# Substitutions in a minibinder against a bacterial acetyltransferase

The target is a bacterial acetyltransferase, or possibly one domain of it, and the binder is a helical miniprotein of 78 residues. The site combines several target loops with neighbouring helices, offering hydrophobic patches bordered by charged and polar groups. All structures and binding effects here come from computation, with nothing measured.

Target sequence: MINKTPIVLIGGGGHCRSCIDVIESTNKYIIEGIIDLKENIGKKILGYSVIGDDKDIEKLTKDGFCFHIAIGQIKTADKRIQINNILKQLNADQPTIISPLAYLSPHSRTGSGTIVMHHAFINANVLIGENCIINTKALIEHDSRIDNFCHISTSAVLNGNVIIKENVFIGSNATIFPNTTVNSGSIIGAGKTIQKDVMSGEVIR

Starting binder: GESLLSQVFREEEAEDRAILDALRYLAENTTDPEDKATVEKVLKSYEAIIGANAFLAFEAVDFFMGKLGIDTDAYFAQ

Co-folded model of the target and the binder:
Amino acid sequence: MINKTPIVLIGGGGHCRSCIDVIESTNKYIIEGIIDLKENIGKKILGYSVIGDDKDIEKLTKDGFCFHIAIGQIKTADKRIQINNILKQLNADQPTIISPLAYLSPHSRTGSGTIVMHHAFINANVLIGENCIINTKALIEHDSRIDNFCHISTSAVLNGNVIIKENVFIGSNATIFPNTTVNSGSIIGAGKTIQKDVMSGEVIR
Amino acid sequence: GESLLSQVFREEEAEDRAILDALRYLAENTTDPEDKATVEKVLKSYEAIIGANAFLAFEAVDFFMGKLGIDTDAYFAQ
């Protein structure tokens, strides 16, 4: 018998498509639909409908749905943080979503609301916070720590004992050297090699 | 008034549209034939499903703005 959890996605933009693909692959959820703008109700994303707007979140929470923030993170997580604050006020559940194609060490931990995409590799003693995006084929080596609201983008490599503070974007195919701290609000451009600590709010293009 | 969450969704749509507009700008202003062809392919793909893979589209914008000597952050701040 199917024991799948009903889930609602928040945001029907392009990142939502990637979230749907991962969530479907888990076989753990029934996607009820998407919350977006009122004028977008009825719009379809990969066959799933926008079923309501923000006014429906409280009722859906009371009806037992959990949620995933399907808004992406390009520069900052500000939009994701704002949505999370609303969900927290309502005591809405945000499960951790892990692709069955990813490897997560049993010695690692991953916070609520985070999504770990296909073929991501999370090594031993890694700690990942809440509401992160660990994107496709990202590699996070042993003893690294990633705080809340980070996007570790496609094929990025965090080597051993790397610390990523909150609200950080690590661009596609970037490489972070071992024992490096990337401080809060930083933006690392695609393909960059980071050999030393990055200061808070620094943009490396 | 509009709720805070509706404003967030509108900001998301605006960001997707800004990336589209930037790709169109690059298609019009890139002179290197190989770069122009690449920009046009990215634009065509992004126009088909606006917002899909927006972070990759933004990374392409950033790369090609850089080749024109344009600071991407300054461009989007206008």

At the start, the binder's helix 1 sets F9 among target I10, G11, I35, D36, L37 and I71, and lays L5 and V8 against the target helix carrying K79, Q82 and I83. Binder helix 3 meets another patch, including target I74, H151, S172 and R205. Each variant is built on, and compared with, the best design so far, called the template.

## E11M

Per the model, E11M moves binding neither up nor down. The glutamate in binder helix 1 only grazes target K79 and Q82, while methionine rests against K79. A flexible nonpolar side chain can lie along a lysine's hydrocarbon stem, but that seems to be worth little here. The starting design remains the template.

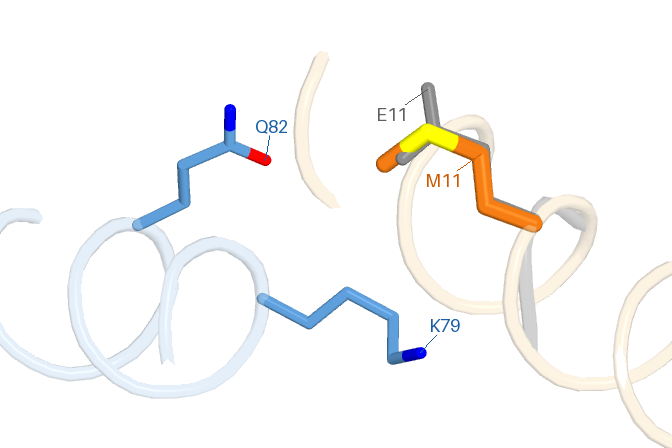
E11M beside target K79 and Q82, with the old side chain gray, the new one orange and target residues blue. These views use one predicted model apiece and draw its polar contacts as dashes; some don't hold up in repeat predictions, and the text doesn't count them.

## F55Q

With F55Q, the binder is predicted to bind the target more strongly. The phenylalanine in helix 3 leans on target H151. Glutamine instead contacts target I74 and F169 and forms hydrogen bonds to S153 and S172, while binder E15 loses its contact with I74.

The likely explanation is that the serine hydroxyls favor a polar partner. An amide can both donate and accept hydrogen bonds, which a phenyl ring is poorly equipped to do. F55Q is carried forward into the template.

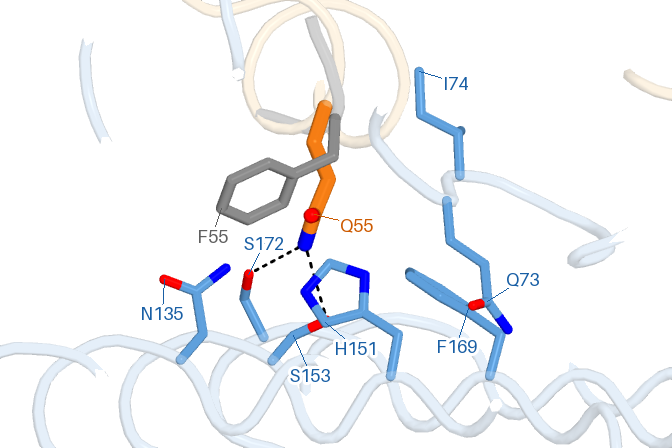
F55Q among target Q73, I74, N135, H151, S153, F169 and S172.

## I49M

I49M gives no change in predicted binding. In this binder loop, isoleucine sits at the limit of contact with target R17, and the longer methionine settles against it. Arginine is flexible and often well solvated, so covering a little more of it may offer little return. I49 stays.

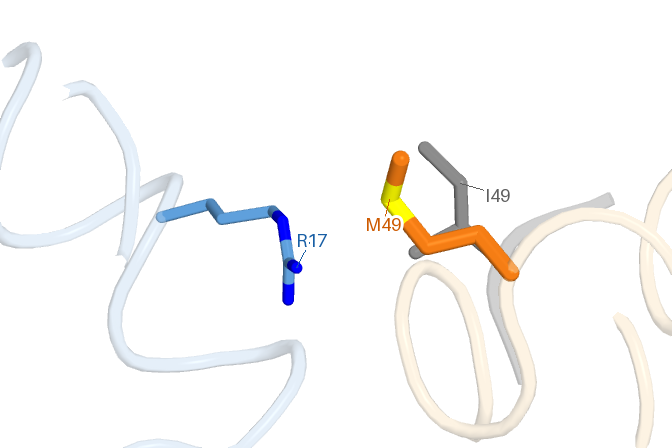
I49M next to target R17.

## E15Y

The E15Y variant is expected to keep roughly the template's affinity. This helix 1 position gives up a salt bridge with target K79 and puts an aromatic ring against I74. Elsewhere, binder D73 gains a salt bridge with target K75, while the contacts of binder V8 with target I83 and binder F58 with target R205 disappear. The gains and losses may simply cancel, and the template keeps E15.

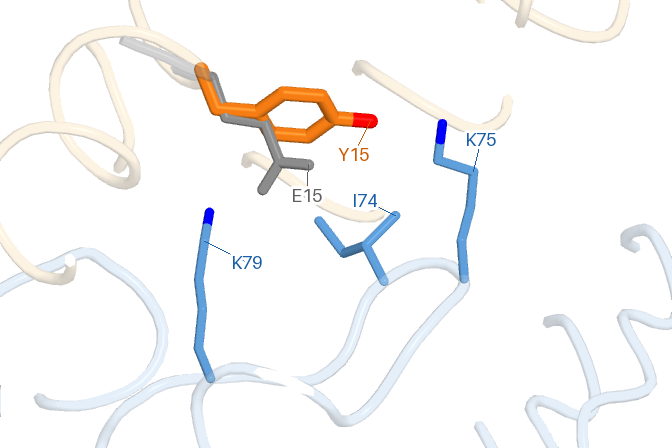
E15Y with target I74, K75 and K79.

## E12P

Next comes E12P, which greatly diminishes predicted binding. Binder E12 lies against target I71 and forms a salt bridge with K79; with proline, the model cannot place the binder reliably. Proline removes the charge, and it also lacks the backbone NH needed within a helix. Lost contacts and a distorted helix 1 could both contribute, and this variant cannot separate them. It is dropped.

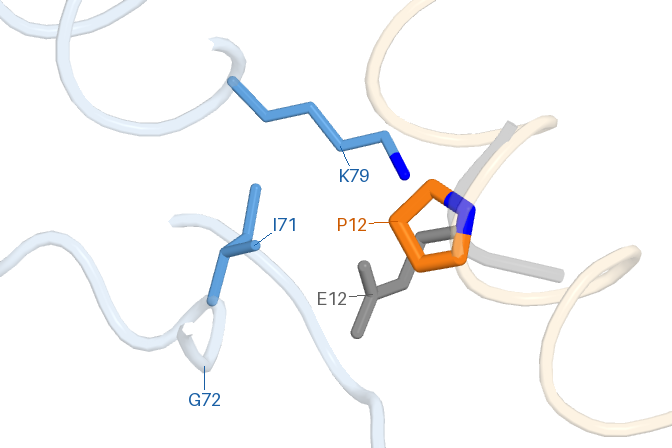
E12P near target I71, G72 and K79.

## A52L

Computed against the template, A52L is negative for binding. The loop alanine just brushes target G14 and R17, whereas leucine presses against R17. Binder I49 also gains contact with R17, and binder E59 fits more closely against target S172.

These added contacts do not explain the decline. Perhaps the larger side chain strains a loop that runs close to the target. Alanine is retained.

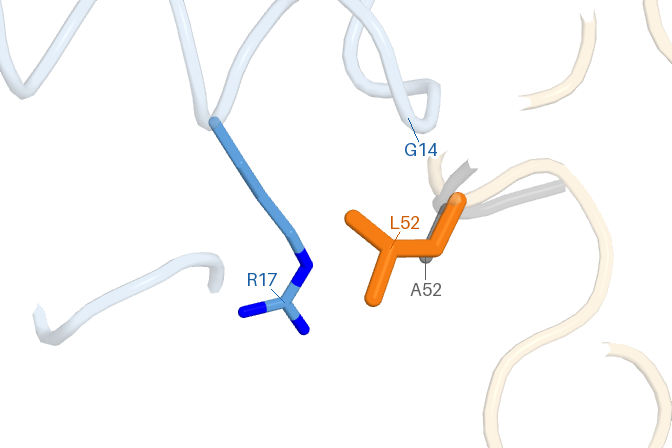
A52L beside target G14 and R17.

## L4M

After L4M, modelled binding stays about level. Neither leucine nor methionine keeps a steady contact with the target from this spot near the start of helix 1. Exchanging similar hydrophobic side chains at the margin of an interface often matters little, and the template is unchanged.

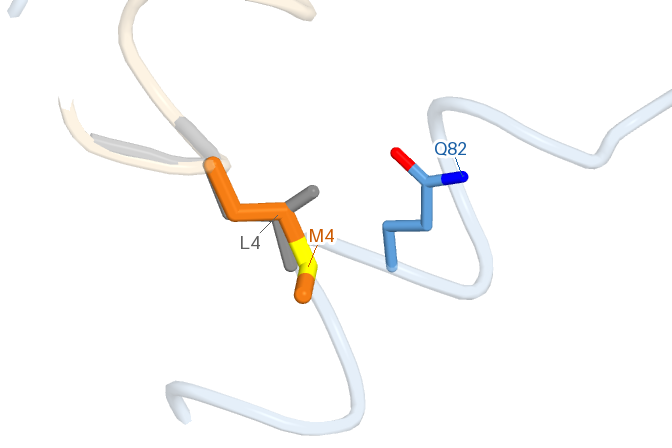
L4M with target Q82.

## E15L

If the binder carries E15L, it is predicted to bind about as strongly as the template. The salt bridge to target K79 goes, and leucine makes only glancing contact with I74 and K79. Since tyrosine is tolerated too, the E15 salt bridge looks dispensable, possibly because binder E12 also pairs with that lysine. E15 stays.

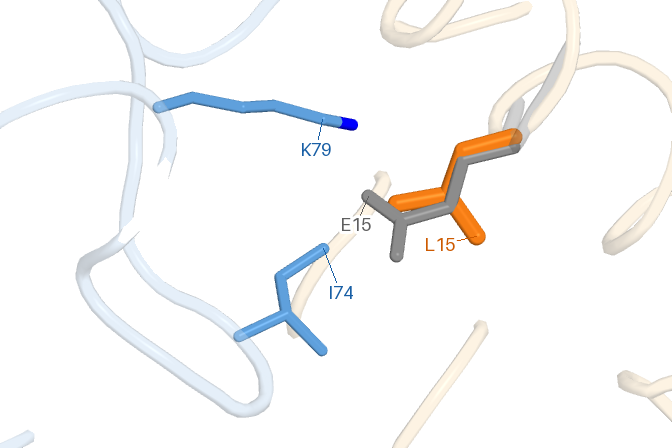
E15L near target I74 and K79.

## E59Q

E59Q makes a worse binder in the prediction. The glutamate in helix 3 forms hydrogen bonds with target S172, including its backbone, and rests against A190. Glutamine keeps the A190 contact but loses the hydrogen bonds. Binder F58 also loses target R205, while binder E15, I49 and Q55 pick up target I74, R17 and H151, respectively.

Glutamate and glutamine are nearly the same size, so the difference probably lies in chemistry: a carboxylate is a stronger acceptor for a backbone NH or a serine hydroxyl. The template keeps E59.

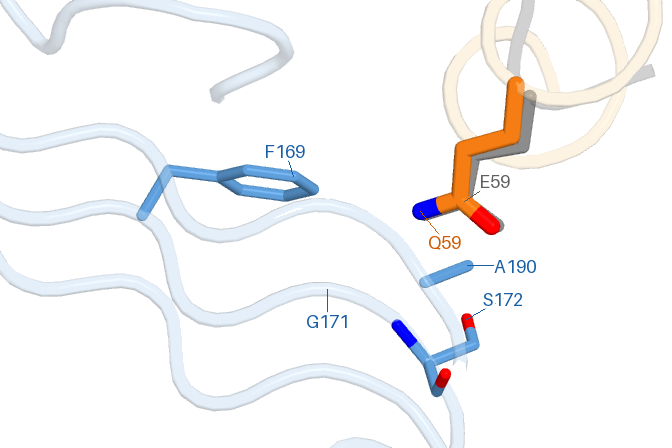
E59Q among target F169, G171, S172 and A190.

## G51Q

The G51Q variant is predicted to lose a great deal of affinity. The loop glycine makes only faint contact with target G14, yet with glutamine no trustworthy bound arrangement emerges. So slight a contact does not account for the loss. Glycine permits backbone angles and close approaches that other residues cannot easily match, and the loop may depend on either. G51 is retained.

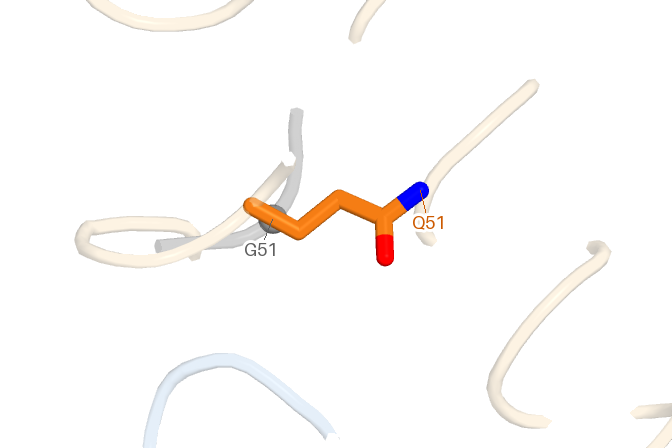
G51Q, with no target residue close enough to be drawn.

## V8I

With V8I, computed binding is enhanced. Valine and isoleucine in helix 1 touch the same target residues, K79, Q82 and I83, so the partners alone do not explain the gain. Isoleucine keeps valine's branched shape and adds a carbon, plausibly filling the space against I83 and the stems of its neighbours more snugly. The template now carries F55Q+V8I.

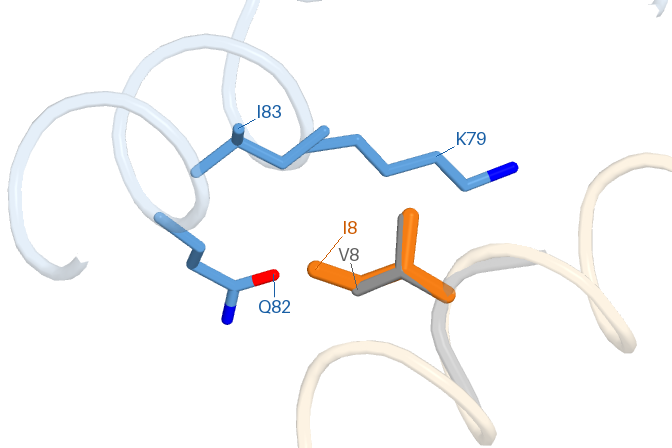
V8I against target K79, Q82 and I83.

## L4E

Set against the new template, L4E is flat for predicted binding. Binder L4 now rests on target Q82, while glutamate only skims Q82 and I86. Trading a hydrophobic contact for a charged side chain at no apparent cost suggests a peripheral position with access to water. L4 stays.

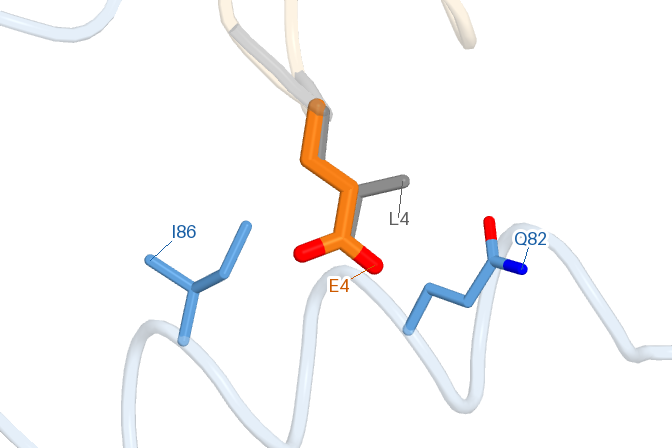
L4E near target Q82 and I86.

## Q55H

The model has Q55H moving binding downward. Histidine keeps the hydrogen bond to target S153 and touches H151, but gives up glutamine's hydrogen bond to S172 and its contacts with I74 and F169. Binder G51 also loses the backbone hydrogen bond it makes to target G14 in this template. Binder E12 fits less closely against target K79, although binder L5 gains I86.

Both rings tried at position 55 sit against H151 and fare worse than glutamine. Polarity alone therefore seems insufficient, and the reach and flexibility of the amide side chain probably matter too. Q55 is kept.

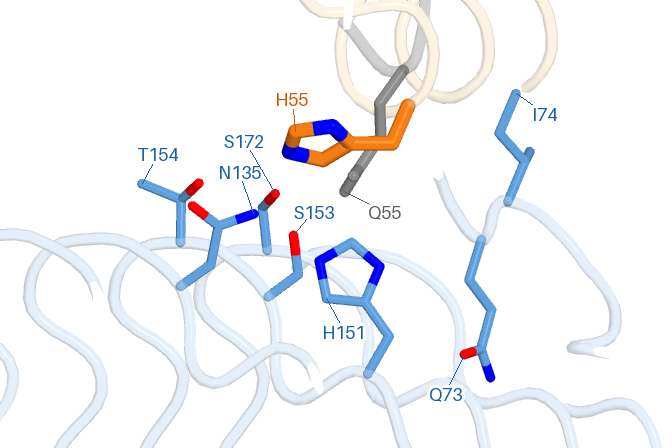
Q55H among target Q73, I74, N135, H151, S153, T154 and S172.

## I49D

Given I49D, the binder is expected to hold the target about as strongly as before. Aspartate replaces a marginal contact with target R17 by a salt bridge, and binder L5 gains contact with target I10. An exposed ion pair may barely repay the cost of taking water away from its charges. The substitution is not adopted.

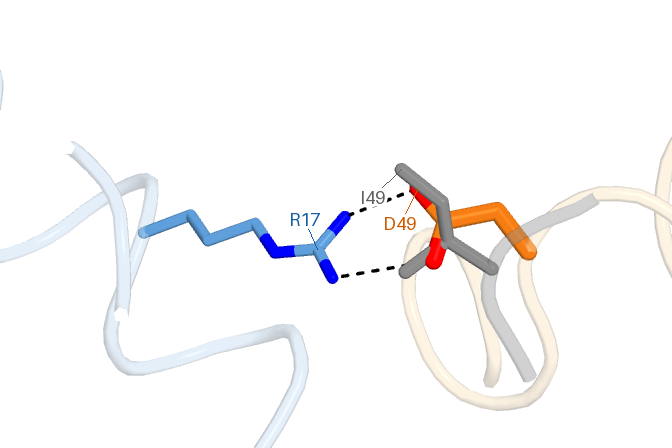
I49D next to target R17.

## I49E

I49E brings no real change in modelled binding. The longer acid also forms a salt bridge with target R17, which isoleucine hardly reaches, while the backbone hydrogen bond between binder G51 and target G14 is lost. With methionine, aspartate and glutamate all neutral here, engaging R17 from position 49 appears to add little. Isoleucine remains.

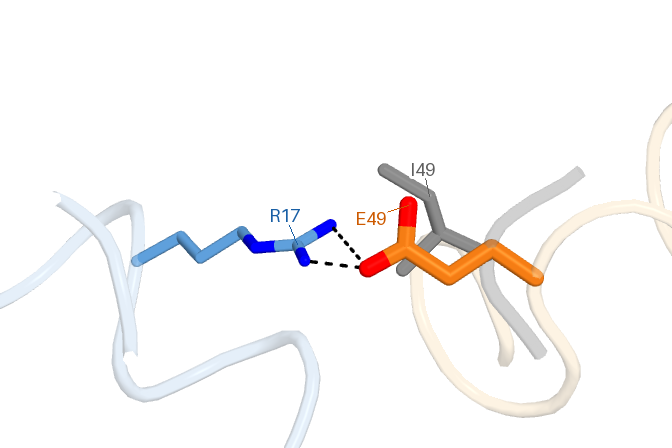
I49E next to target R17.

## L4M on the F55Q+V8I template

On this background, the L4M variant should, by the model, keep the template's affinity. Both leucine and methionine now lie against target Q82, so one nonpolar contact replaces a similar one. This agrees with the earlier results at position 4, and leucine stays.

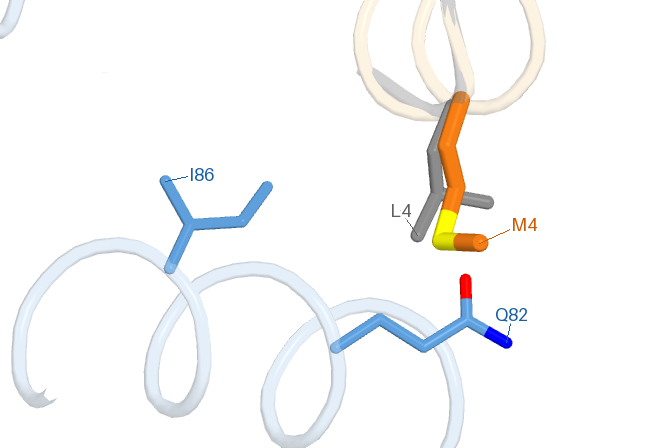
L4M with target Q82 and I86.

## E13P

With E13P, predicted binding is sharply diminished. The glutamate in helix 1 forms a hydrogen bond to target N40, though it sits near the like charge of D36. Proline has no lasting target contact. Its neighbour, binder E12, also loses its contacts with target I71 and K79, including the salt bridge, while binder L5 gains target I86.

Any relief of charge repulsion is evidently outweighed. The spread of the damage to E12 suggests that proline disturbs the helix itself, so the variant says little about how much the N40 bond is worth. It is discarded.

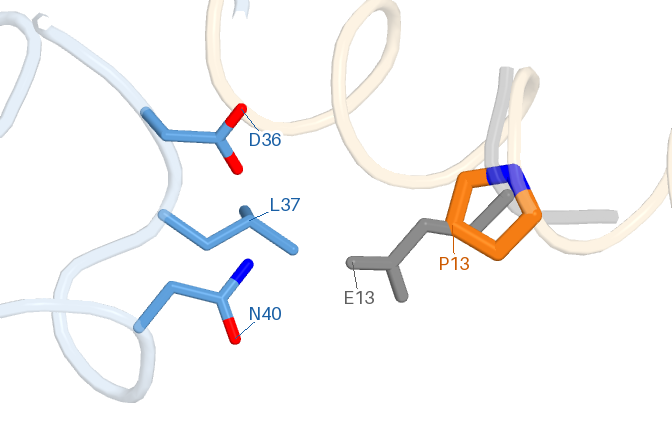
E13P near target D36, L37 and N40.

## The final design

The best design overall is F55Q+V8I. It is predicted to bind better than the starting binder, and its interface is modelled with confidence.

Final binder: GESLLSQIFREEEAEDRAILDALRYLAENTTDPEDKATVEKVLKSYEAIIGANAQLAFEAVDFFMGKLGIDTDAYFAQ

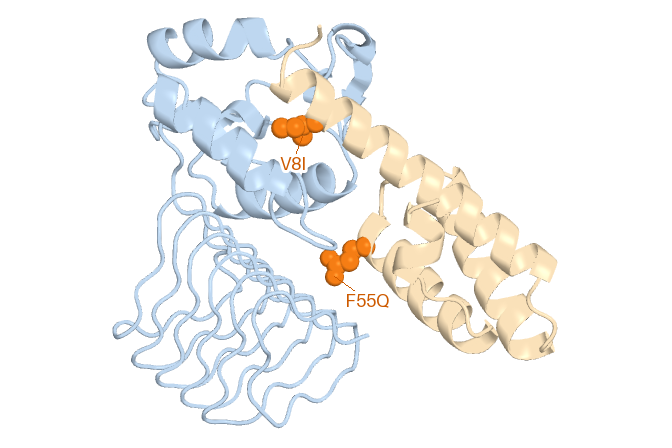
The final complex, with the target pale blue, the binder pale orange and the side chains changed from the start as orange spheres.

## What the target wants from a binder

Along binder helix 1, the predictions favor hydrophobic side chains on an unbroken helix, with isoleucine preferred over valine at position 8, against target K79, Q82 and I83. Binder E12 contacts target I71 and pairs with K79. Binder L5 and F9 supply further nonpolar contact, and R10 pairs with target E39, though none of these three is tested by substitution.

On helix 3, they favor well-placed polar groups: glutamine at 55 for target S153 and S172, and glutamate at 59 for S172. Binder F58 against target I74, K75 and R205, along with binder D62 and D73 at R205, rounds out the interface, also untested.

The connecting loop fares best with small residues, glycine at 51 and alanine at 52. Positions 4, 11, 15 and 49 tolerate the substitutions tried, but new contacts there bring no predicted gain. The changes to avoid are proline at 12 or 13, added bulk at 51 or 52, phenylalanine or histidine at 55, and an amide in place of the carboxylate at 59.